# Designing a minibinder against a DUF1569 domain-containing protein

The target is a DUF1569 domain-containing protein from the Bacteroidota/Chlorobiota group, possibly just one domain of it.

Target sequence: METPLLQKIDLLKDFDKNTKPLWGKMSPQHMIEHLIGSLQMAIDELKVECFNPPEKLPALKKYLMSSRPLPKDFINPVIGADLIPLKYSSLEESISVLKNYIKKYYDFFETNPDSKTTNPTFGELNKIEWDKFHEKHFNHHFSQFGLVKI

Starting minibinder, 94 residues: MKSEDIVIFPGKGEDGKYYLKVAIDKDDDDWADATVKSISLDDNDIVTMDLDVYDDDDDDDEVSYKETVKIPLSEFKNYEKFYKFFFGPKIKLQ

Structure prediction before any mutation:
Amino acid sequence: METPLLQKIDLLKDFDKNTKPLWGKMSPQHMIEHLIGSLQMAIDELKVECFNPPEKLPALKKYLMSSRPLPKDFINPVIGADLIPLKYSSLEESISVLKNYIKKYYDFFETNPDSKTTNPTFGELNKIEWDKFHEKHFNHHFSQFGLVKI
Amino acid sequence: MKSEDIVIFPGKGEDGKYYLKVAIDKDDDDWADATVKSISLDDNDIVTMDLDVYDDDDDDDEVSYKETVKIPLSEFKNYEKFYKFFFGPKIKLQ
């Protein structure tokens, strides 16, 4: 498993549960559990509907495949702006779960290379499109906690 | 401008207020960010948005120009949740 997402997990090795976000209200564990949810959507374990109508999806996918980061202050309209209650007992447990879901994500598309699953913003995504989404999404939330720049 | 040239992201700022963030597809996959300064809905279910556009590359503090976009309300799937953010609870859906 030589994947860009697993390489990003190395940035979490000293992540302090009390780190304040540079913006927003997420704790470190809220952010990790939010990322877990996005991987669950990608492997069809968490079913969501797309917020955007079909006629907007070509433009949205063009944006997704660009180099442009997700905008600051972005909220998913399906989830909303409120914090979802934490599911796991600690930040360390949630990071372990995140690692497991990253592995499940790559295994899912290795087994099902032609699958498409629903992203709440971008619609039905294949693996290449999901990889680009997770790149943007992880960078967005890692920057929220100063783990990456931009 | 045409609706196919824009993508829309809802957001919530540090002030607790809701925004729409808009990305505008210019030429050849070049994108500009925009902030919705006003939004309205008419009786024909056409949303009008007045935008402050931040064209280009390094100075996102300065508005480069203003734009107005008209789009059908139907382009906001999951309308009930999104629509209540911006238009209030009393607008009926088809």
């Amino acid at each position: 498993m030589e994947t860009p997402l697993l390489q990003k997990i190395d940035l979490l090795k000293d992540f302090d549960k009390n780190t304040k976000p540079l913006w927003g209200k997420m704790s470190p564990q809220h952010m990790i559990e939010h990322l877990i949810g996005s991987l669950q959507m990608a492997i069809d374990e968490l079913k969501v509907e797309c917020f955007n109508p079909p006629e907007k999806l070509p433009a949205l996918k063009k944006y997704l495949m660009s180099s442009r980061p997700l905008p600051k202050d972005f909220i998913n309209p399906v989830i909303g702006a409120d914090l979802i209650p934490l599911k796991y007992s600690s930040l360390e447990e949630s990071i372990s779960v995140l690692k497991n879901y990253i592995k499940k994500y790559y295994d899912f598309f290795e087994t099902n290379p032609d699958s498409k699953t629903t992203n709440p913003t971008f619609g039905e995504l294949n693996k290449i499109e999901w990889d680009k989404f997770h790149e943007k999404h992880f960078n967005h939330h890692f920057s929220q906690f100063g783990l990456v720049k931009i | 401008m045409k609706s196919e040239d824009i993508v829309i992201f809802p957001g919530k700022g540090e002030d607790g207020k809701y925004y729409l963030k808009v990305a505008i597809d210019k030429d050849d996959d070049d994108w500009a960010d925009a902030t919705v300064k006003s939004i309205s809905l008419d009786d024909n279910d056409i949303v009008t948005m007045d935008l402050d556009v931040y064209d280009d590359d390094d100075d996102d503090d300065e508005v480069s120009y203003k734009e107005t976009v008209k789009i059908p309300l139907s382009e906001f799937k999951n309308y009930e949740k999104f629509y209540k953010f911006f238009f209030g609870p009393k607008i009926k859906l088809q």

The site on the target combines a helix bearing K56, A59, L60, K62 and Y63 with loop residues including R68, P71, D73, F74 and I75. The starting binder lays its first strand across this surface, with further contacts from its second and third strands, its loops and a helix.

Every structure and every verdict on binding here comes from computation, not measurement. Each mutant is built from, and compared with, the best design so far, called the incumbent. All mutations are in the binder.

## E to D at position 14, E to V at position 80, Y to H at position 83

The calculation favors this mutant, and it becomes the incumbent. In a binder loop, E14 rests against target W23 and hydrogen bonds to the backbone of target G24. The shorter aspartate keeps only the hydrogen bond. Positions 80 and 83 have no lasting target contact before or after.

The binder also shifts: its D27 gains a salt bridge to target K62 and its D29 reaches target S66 and S67, while its F9 leaves target T121. The new contacts may explain the gain, but no single mutation can be credited.

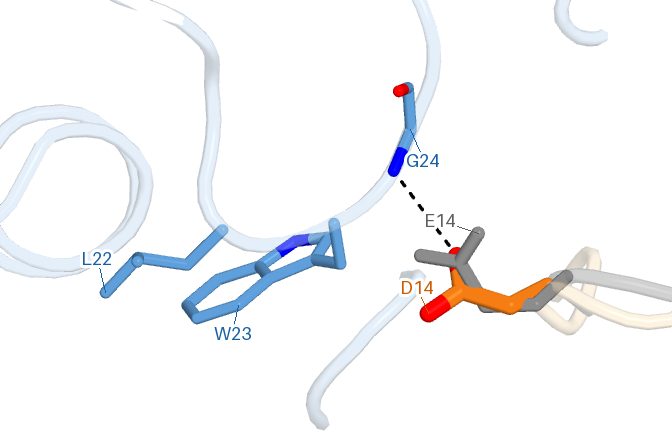
E to D at position 14, with the old side chain gray, the new one orange, and target L22, W23 and G24 blue. These views use one predicted model apiece and draw its polar contacts as dashes; some don't hold up in repeat predictions, and the text doesn't count them.

## V to L at position 7, K to G at position 81

This pair is strongly disfavored, so the incumbent stays. Binder V7, on the first strand, sits against A59, L60 and Y63 of the target helix, whereas binder K81 has no stable partner. The mutant cannot be placed reliably on the target. Leucine may fit the helix less well than compact, β-branched valine, though glycine could also loosen the loop at position 81.

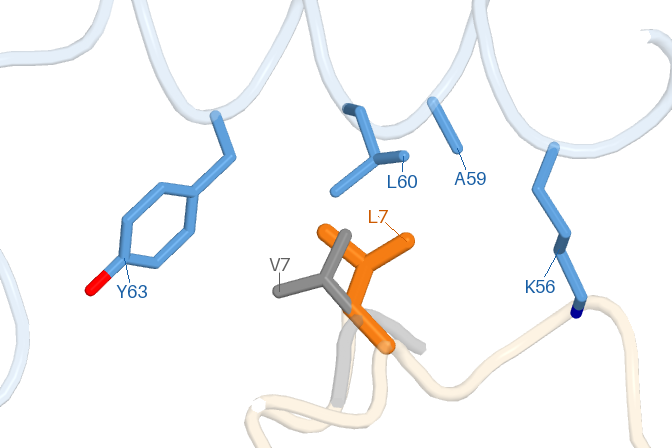
V to L at position 7, beside target K56, A59, L60 and Y63.

## F to M at position 9, D to A at position 33

The calculation disfavors these mutations by a wide margin, and they are dropped. Binder F9 puts its ring among target L60, Y63, P71 and F74, and binder D33, on the third strand, forms a salt bridge with target R68. No dependable model of the mutant complex emerges. Methionine lacks the flat ring and alanine lacks the charge, so either loss could be responsible.

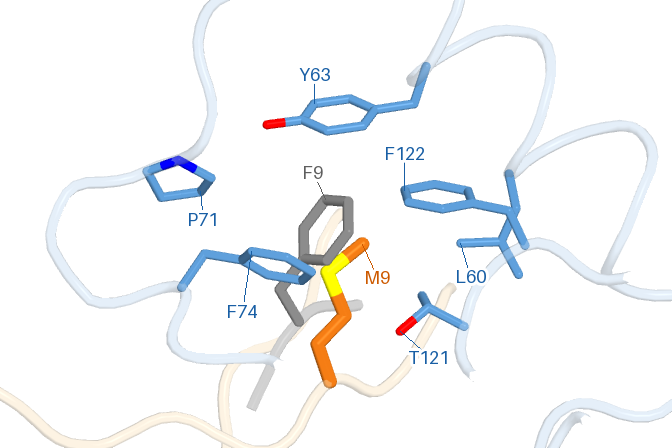
F to M at position 9, among target L60, Y63, P71 and F74.

## G to F at position 11, D to N at position 14, K to N at position 21

This mutant is disfavored and set aside. On the first strand, phenylalanine packs against target D73, which glycine only grazed. However, binder N14 loses the hydrogen bond to target G24, and binder N21, on the second strand, keeps target P71 but gives up lysine's salt bridge to target D73. The backbone hydrogen bond between binder P10 and target I75 also disappears. The added packing apparently cannot repay these polar losses.

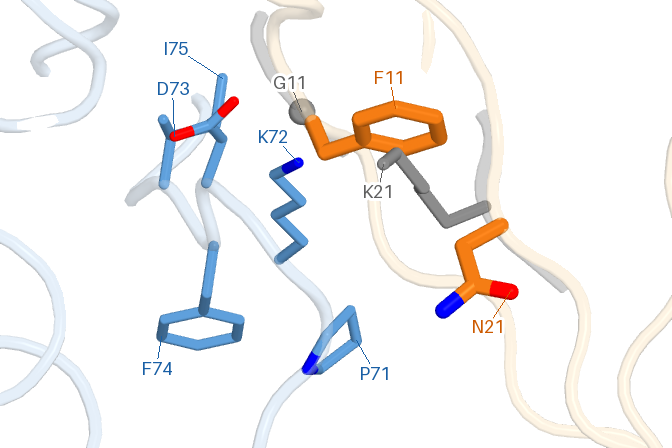
G to F at position 11 and K to N at position 21, along target P71 through I75.

## W to Q at position 31, F to V at position 82

Here the calculation comes out heavily against the mutant, and the incumbent holds. Binder W31, on the third strand, lies against target K62, Y63 and R68 and makes a backbone hydrogen bond to that arginine. Binder F82, in a loop, contacts target P77 and V78. The mutant's placement is uncertain. Losing broad aromatic surface is a plausible cause, but the two positions cannot be separated.

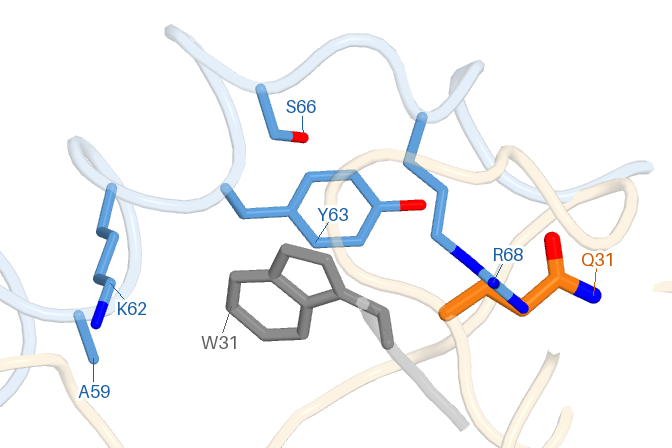
W to Q at position 31, overlaid on the incumbent's pose near target K62, Y63 and R68.

## G to K at position 13, D to G at position 25

The pair is disfavored and is not kept. Position 13, on the first strand, only brushes target D73 with either residue. On the second strand, glycine removes the packing and salt bridge between binder D25 and target K62. The binder shifts, its D5 replaces its D27 in pairing with that lysine, and its S3 and I6 lose their backbone hydrogen bonds to target K56. Glycine's flexibility may unsettle the sheet.

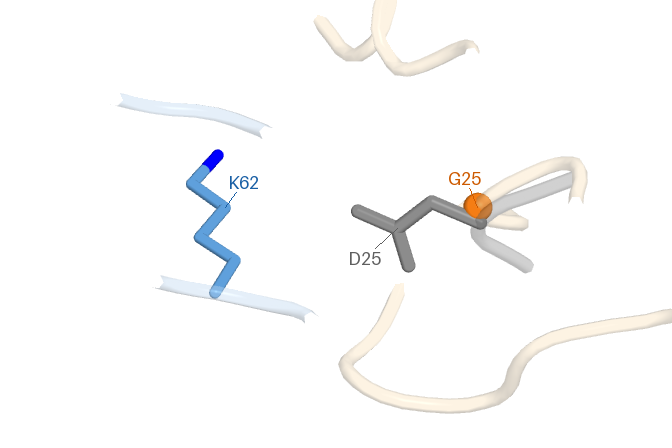
D to G at position 25, next to target K62.

## G to A at position 11, D to G at position 29

Favored by the calculation, this mutant takes over as incumbent. Alanine turns a glancing contact with target D73 into packing, and generally suits a strand better than glycine does. Position 29, on the third strand, gives up its hydrogen bonds to target S67 and most of its contact with target S66.

In the shifted pose, binder F9 regains target T121, binder P10 meets target F51, and binder D30 forms a salt bridge with target R68. Either mutation could drive this rearrangement.

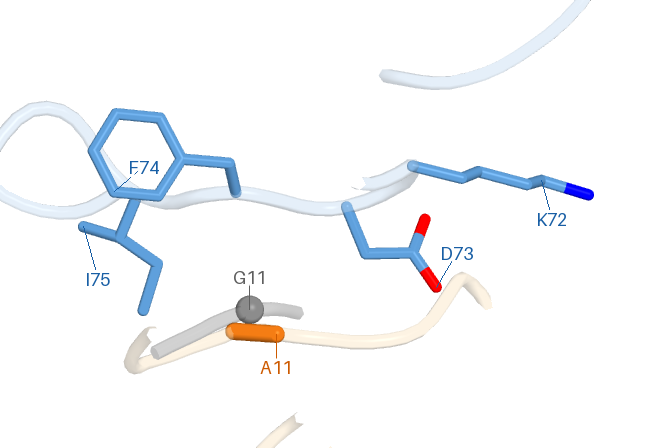
G to A at position 11, beside target K72, D73, F74 and I75.

## S to Q at position 3, Y to H at position 19, Y to N at position 79

The calculation sharply disfavors this combination, leaving the incumbent in place. Binder S3, in a loop, makes a backbone hydrogen bond to target K56. Binder Y19, on the second strand, both packs against and hydrogen bonds to target D73, while binder Y79, in the helix, hardly reaches the target. Histidine may be too short to replace Y19, but without a trustworthy pose this remains a guess.

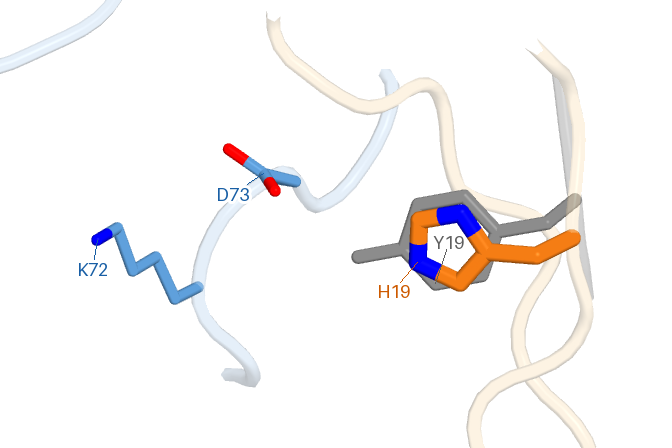
Y to H at position 19, near target K72 and D73.

## S to T at position 3, Y to Q at position 19, K to Q at position 81

These mutations are disfavored and discarded. Threonine preserves the backbone hydrogen bond to target K56, and position 81 loses only a faint touch on target F51. The clearer change is at position 19, where glutamine keeps neither tyrosine's hydrogen bond nor its packing with target D73. That loss may matter most, although the pose also shifts, parting binder K12 from target A81 and binder K21 from target P71.

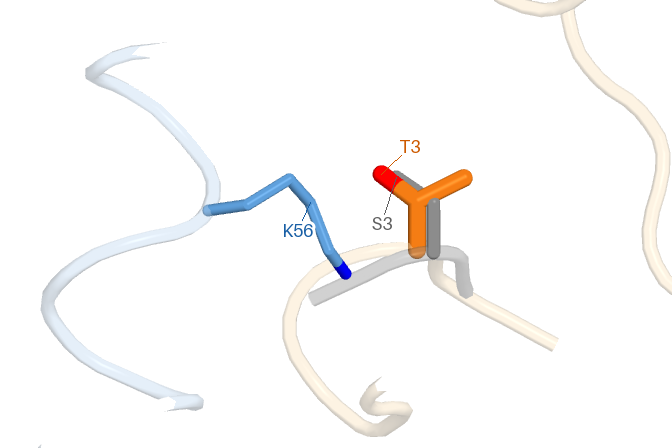
S to T at position 3, next to target K56.

## V to L at position 7, A to G at position 23

The incumbent is greatly favored over this mutant and remains. Binder V7 and, on the second strand, binder A23 both lean on target Y63. With one enlarged and the other stripped of its methyl group, the calculation finds no convincing arrangement. This again suggests a close fit against the target helix, though the effect of leucine is not isolated.

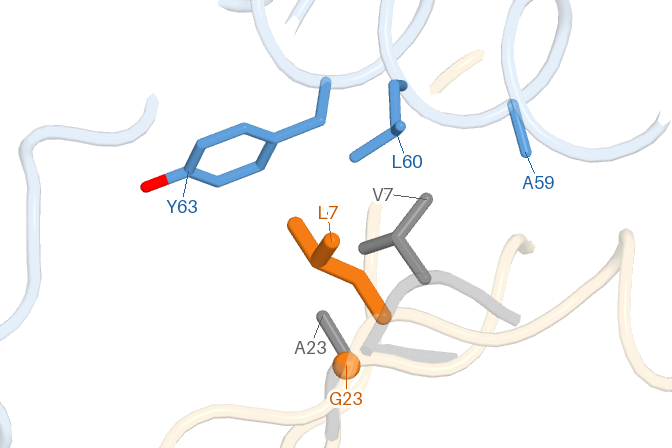
V to L at position 7 and A to G at position 23, with target A59, L60 and Y63.

## D to W at position 14, Y to H at position 19

This mutant is strongly disfavored, and neither mutation is kept. In the incumbent, binder D14 lies near the like charge of target D73. Tryptophan removes that repulsion and packs against target W23, which looks helpful. Yet binder H19 scarcely contacts target D73, and binder E75 leaves target K56. Losing tyrosine's hold may outweigh the new packing, or tryptophan's bulk may carry its own cost.

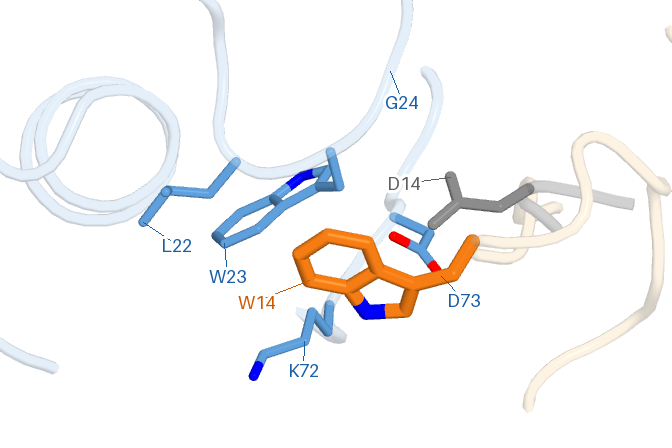
D to W at position 14, near target W23, G24 and D73.

## S to D at position 3, V to L at position 7, F to Y at position 9

By a large margin, the calculation disfavors this set, so the incumbent continues. Binder F9 is surrounded by target L60, Y63, P71, F74, T121 and F122. Tyrosine would bring a hydroxyl into this largely nonpolar pocket, while leucine alters the neighboring fit and aspartate adds charge near target K56. The mutant has no reliable pose to distinguish these possibilities.

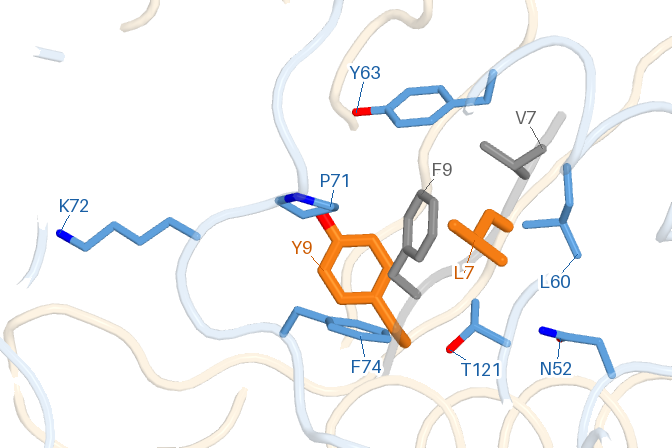
F to Y at position 9 and V to L at position 7, overlaid on the incumbent's pose near target L60, Y63, P71 and F74.

## F to L at position 9, Y to F at position 79

The pair is heavily disfavored and goes no further. Leucine still touches target Y63 and P71 but no longer reaches target L60, F74, T121 or F122. Position 79 remains marginal. Binder P10 loses its contacts with target F51 and I75, and binder D30 loses its salt bridge. New contacts from binder N78 and F82 do not compensate. The likely lesson is that this pocket needs size and shape as well as hydrophobicity.

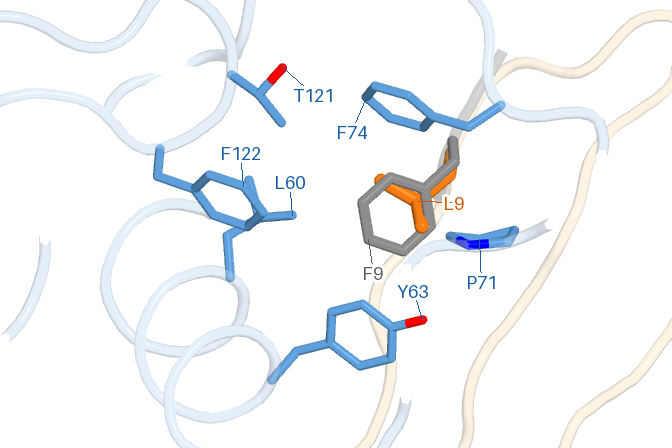
F to L at position 9, among target L60, Y63, P71, F74, T121 and F122.

## A to L at position 11, D to N at position 14, E to D at position 75

The calculation disfavors this mutant, and the incumbent stands. Leucine extends the packing at target D73 to target P71 and F74, and asparagine trades a charge repulsion for contacts with target W23 and G24. In the binder helix, D75 still touches target K56 but sits near the negative charge of target E55.

Binder Y79 gains a hydrogen bond to target N52, but binder F9 loses target T121 and F122, and binder P10 loses target F51. The local gains may come at the expense of the pocket, and the new repulsion could add to the cost.

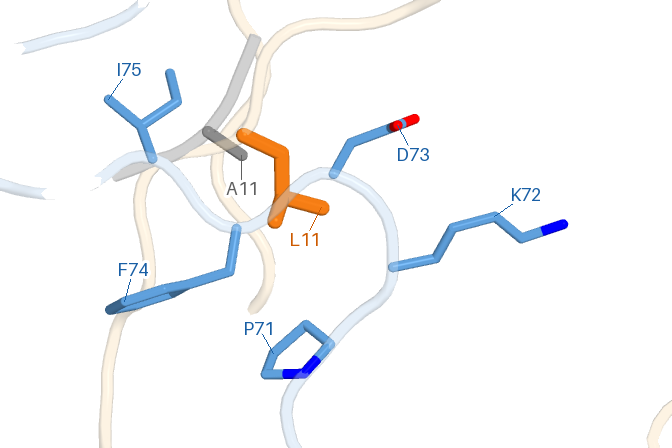
A to L at position 11, along target P71 through I75.

## V to I at position 7, F to Y at position 9, D to A at position 33

This combination is strongly disfavored and is dropped. Isoleucine keeps valine's branching but adds bulk against the target helix, tyrosine adds a hydroxyl at the nonpolar pocket, and alanine cannot form the salt bridge with target R68. The complex cannot be modelled with confidence, and any of these changes might contribute.

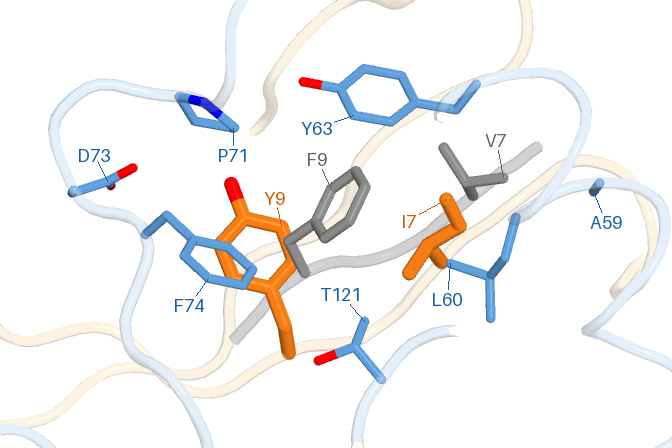
F to Y at position 9 and V to I at position 7, near target A59, L60, Y63 and F74.

## K to Y at position 12, D to L at position 25, F to G at position 82

The calculation favors this mutant, making it the incumbent. On the first strand, tyrosine keeps lysine's backbone hydrogen bond with target D73 and its packing against target I75 and A81. Leucine gives up the salt bridge to target K62, as does binder D27, and glycine loses a fleeting touch on target G80.

These direct contacts do not explain the gain. It may arise nearby: binder P10 now packs against target P77, and binder Y18 and H83 hydrogen bond to the backbones of target A81 and P77, respectively, although binder F9 loses target T121.

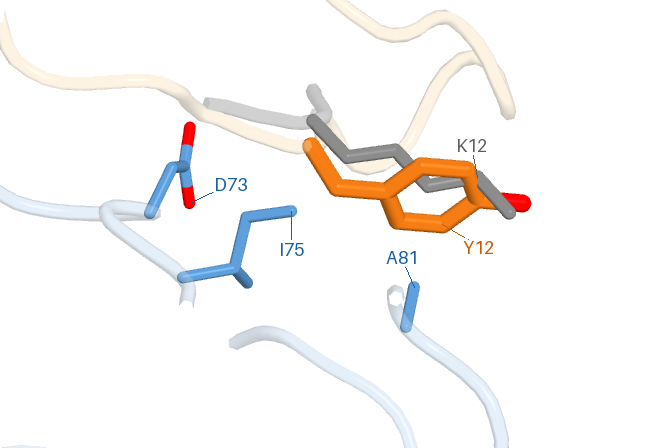
K to Y at position 12, with target D73, I75 and A81.

## The final design

This last incumbent is the best overall, greatly favored over the start, and its interface is confidently predicted. It carries binder A11, Y12, D14, L25, G29, V80, G82 and H83.

Final sequence: MKSEDIVIFPAYGDDGKYYLKVAILKDDGDWADATVKSISLDDNDIVTMDLDVYDDDDDDDEVSYKETVKIPLSEFKNYVKGHKFFFGPKIKLQ

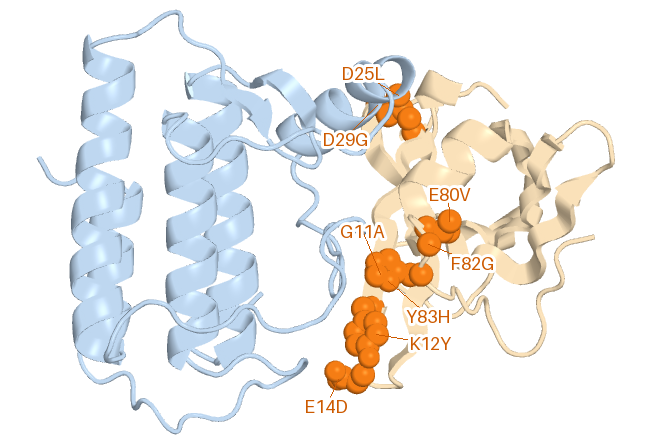
The whole final complex, with the target pale blue, the binder pale orange, and side chains that differ from the start as orange spheres.

## What this target wants from a binder

Because mutations always come in groups here, preferences at single positions are inferences. The predictions favor a first strand with valine at position 7 against the target helix and phenylalanine at position 9 in the pocket lined by target L60, Y63, P71, F74 and F122. Every mutant altering either is strongly disfavored. That strand also pairs its backbone with target I75 and D73 through positions 10 and 12. Between them, small alanine is favored, while mutants carrying leucine or phenylalanine, both alongside asparagine at position 14, are not.

Around this core, the favored designs keep tyrosine at position 19 to hydrogen bond with target D73, alanine at position 23 and tryptophan at position 31 against target Y63, and aspartate at position 33 opposite target R68. Salt bridges to target K62 and an aromatic ring at binder position 82 appear dispensable. The predictions argue against shrinking or adding polarity to the pocket residue, enlarging position 7, and adding bulk elsewhere at the cost of backbone pairing or pocket contacts.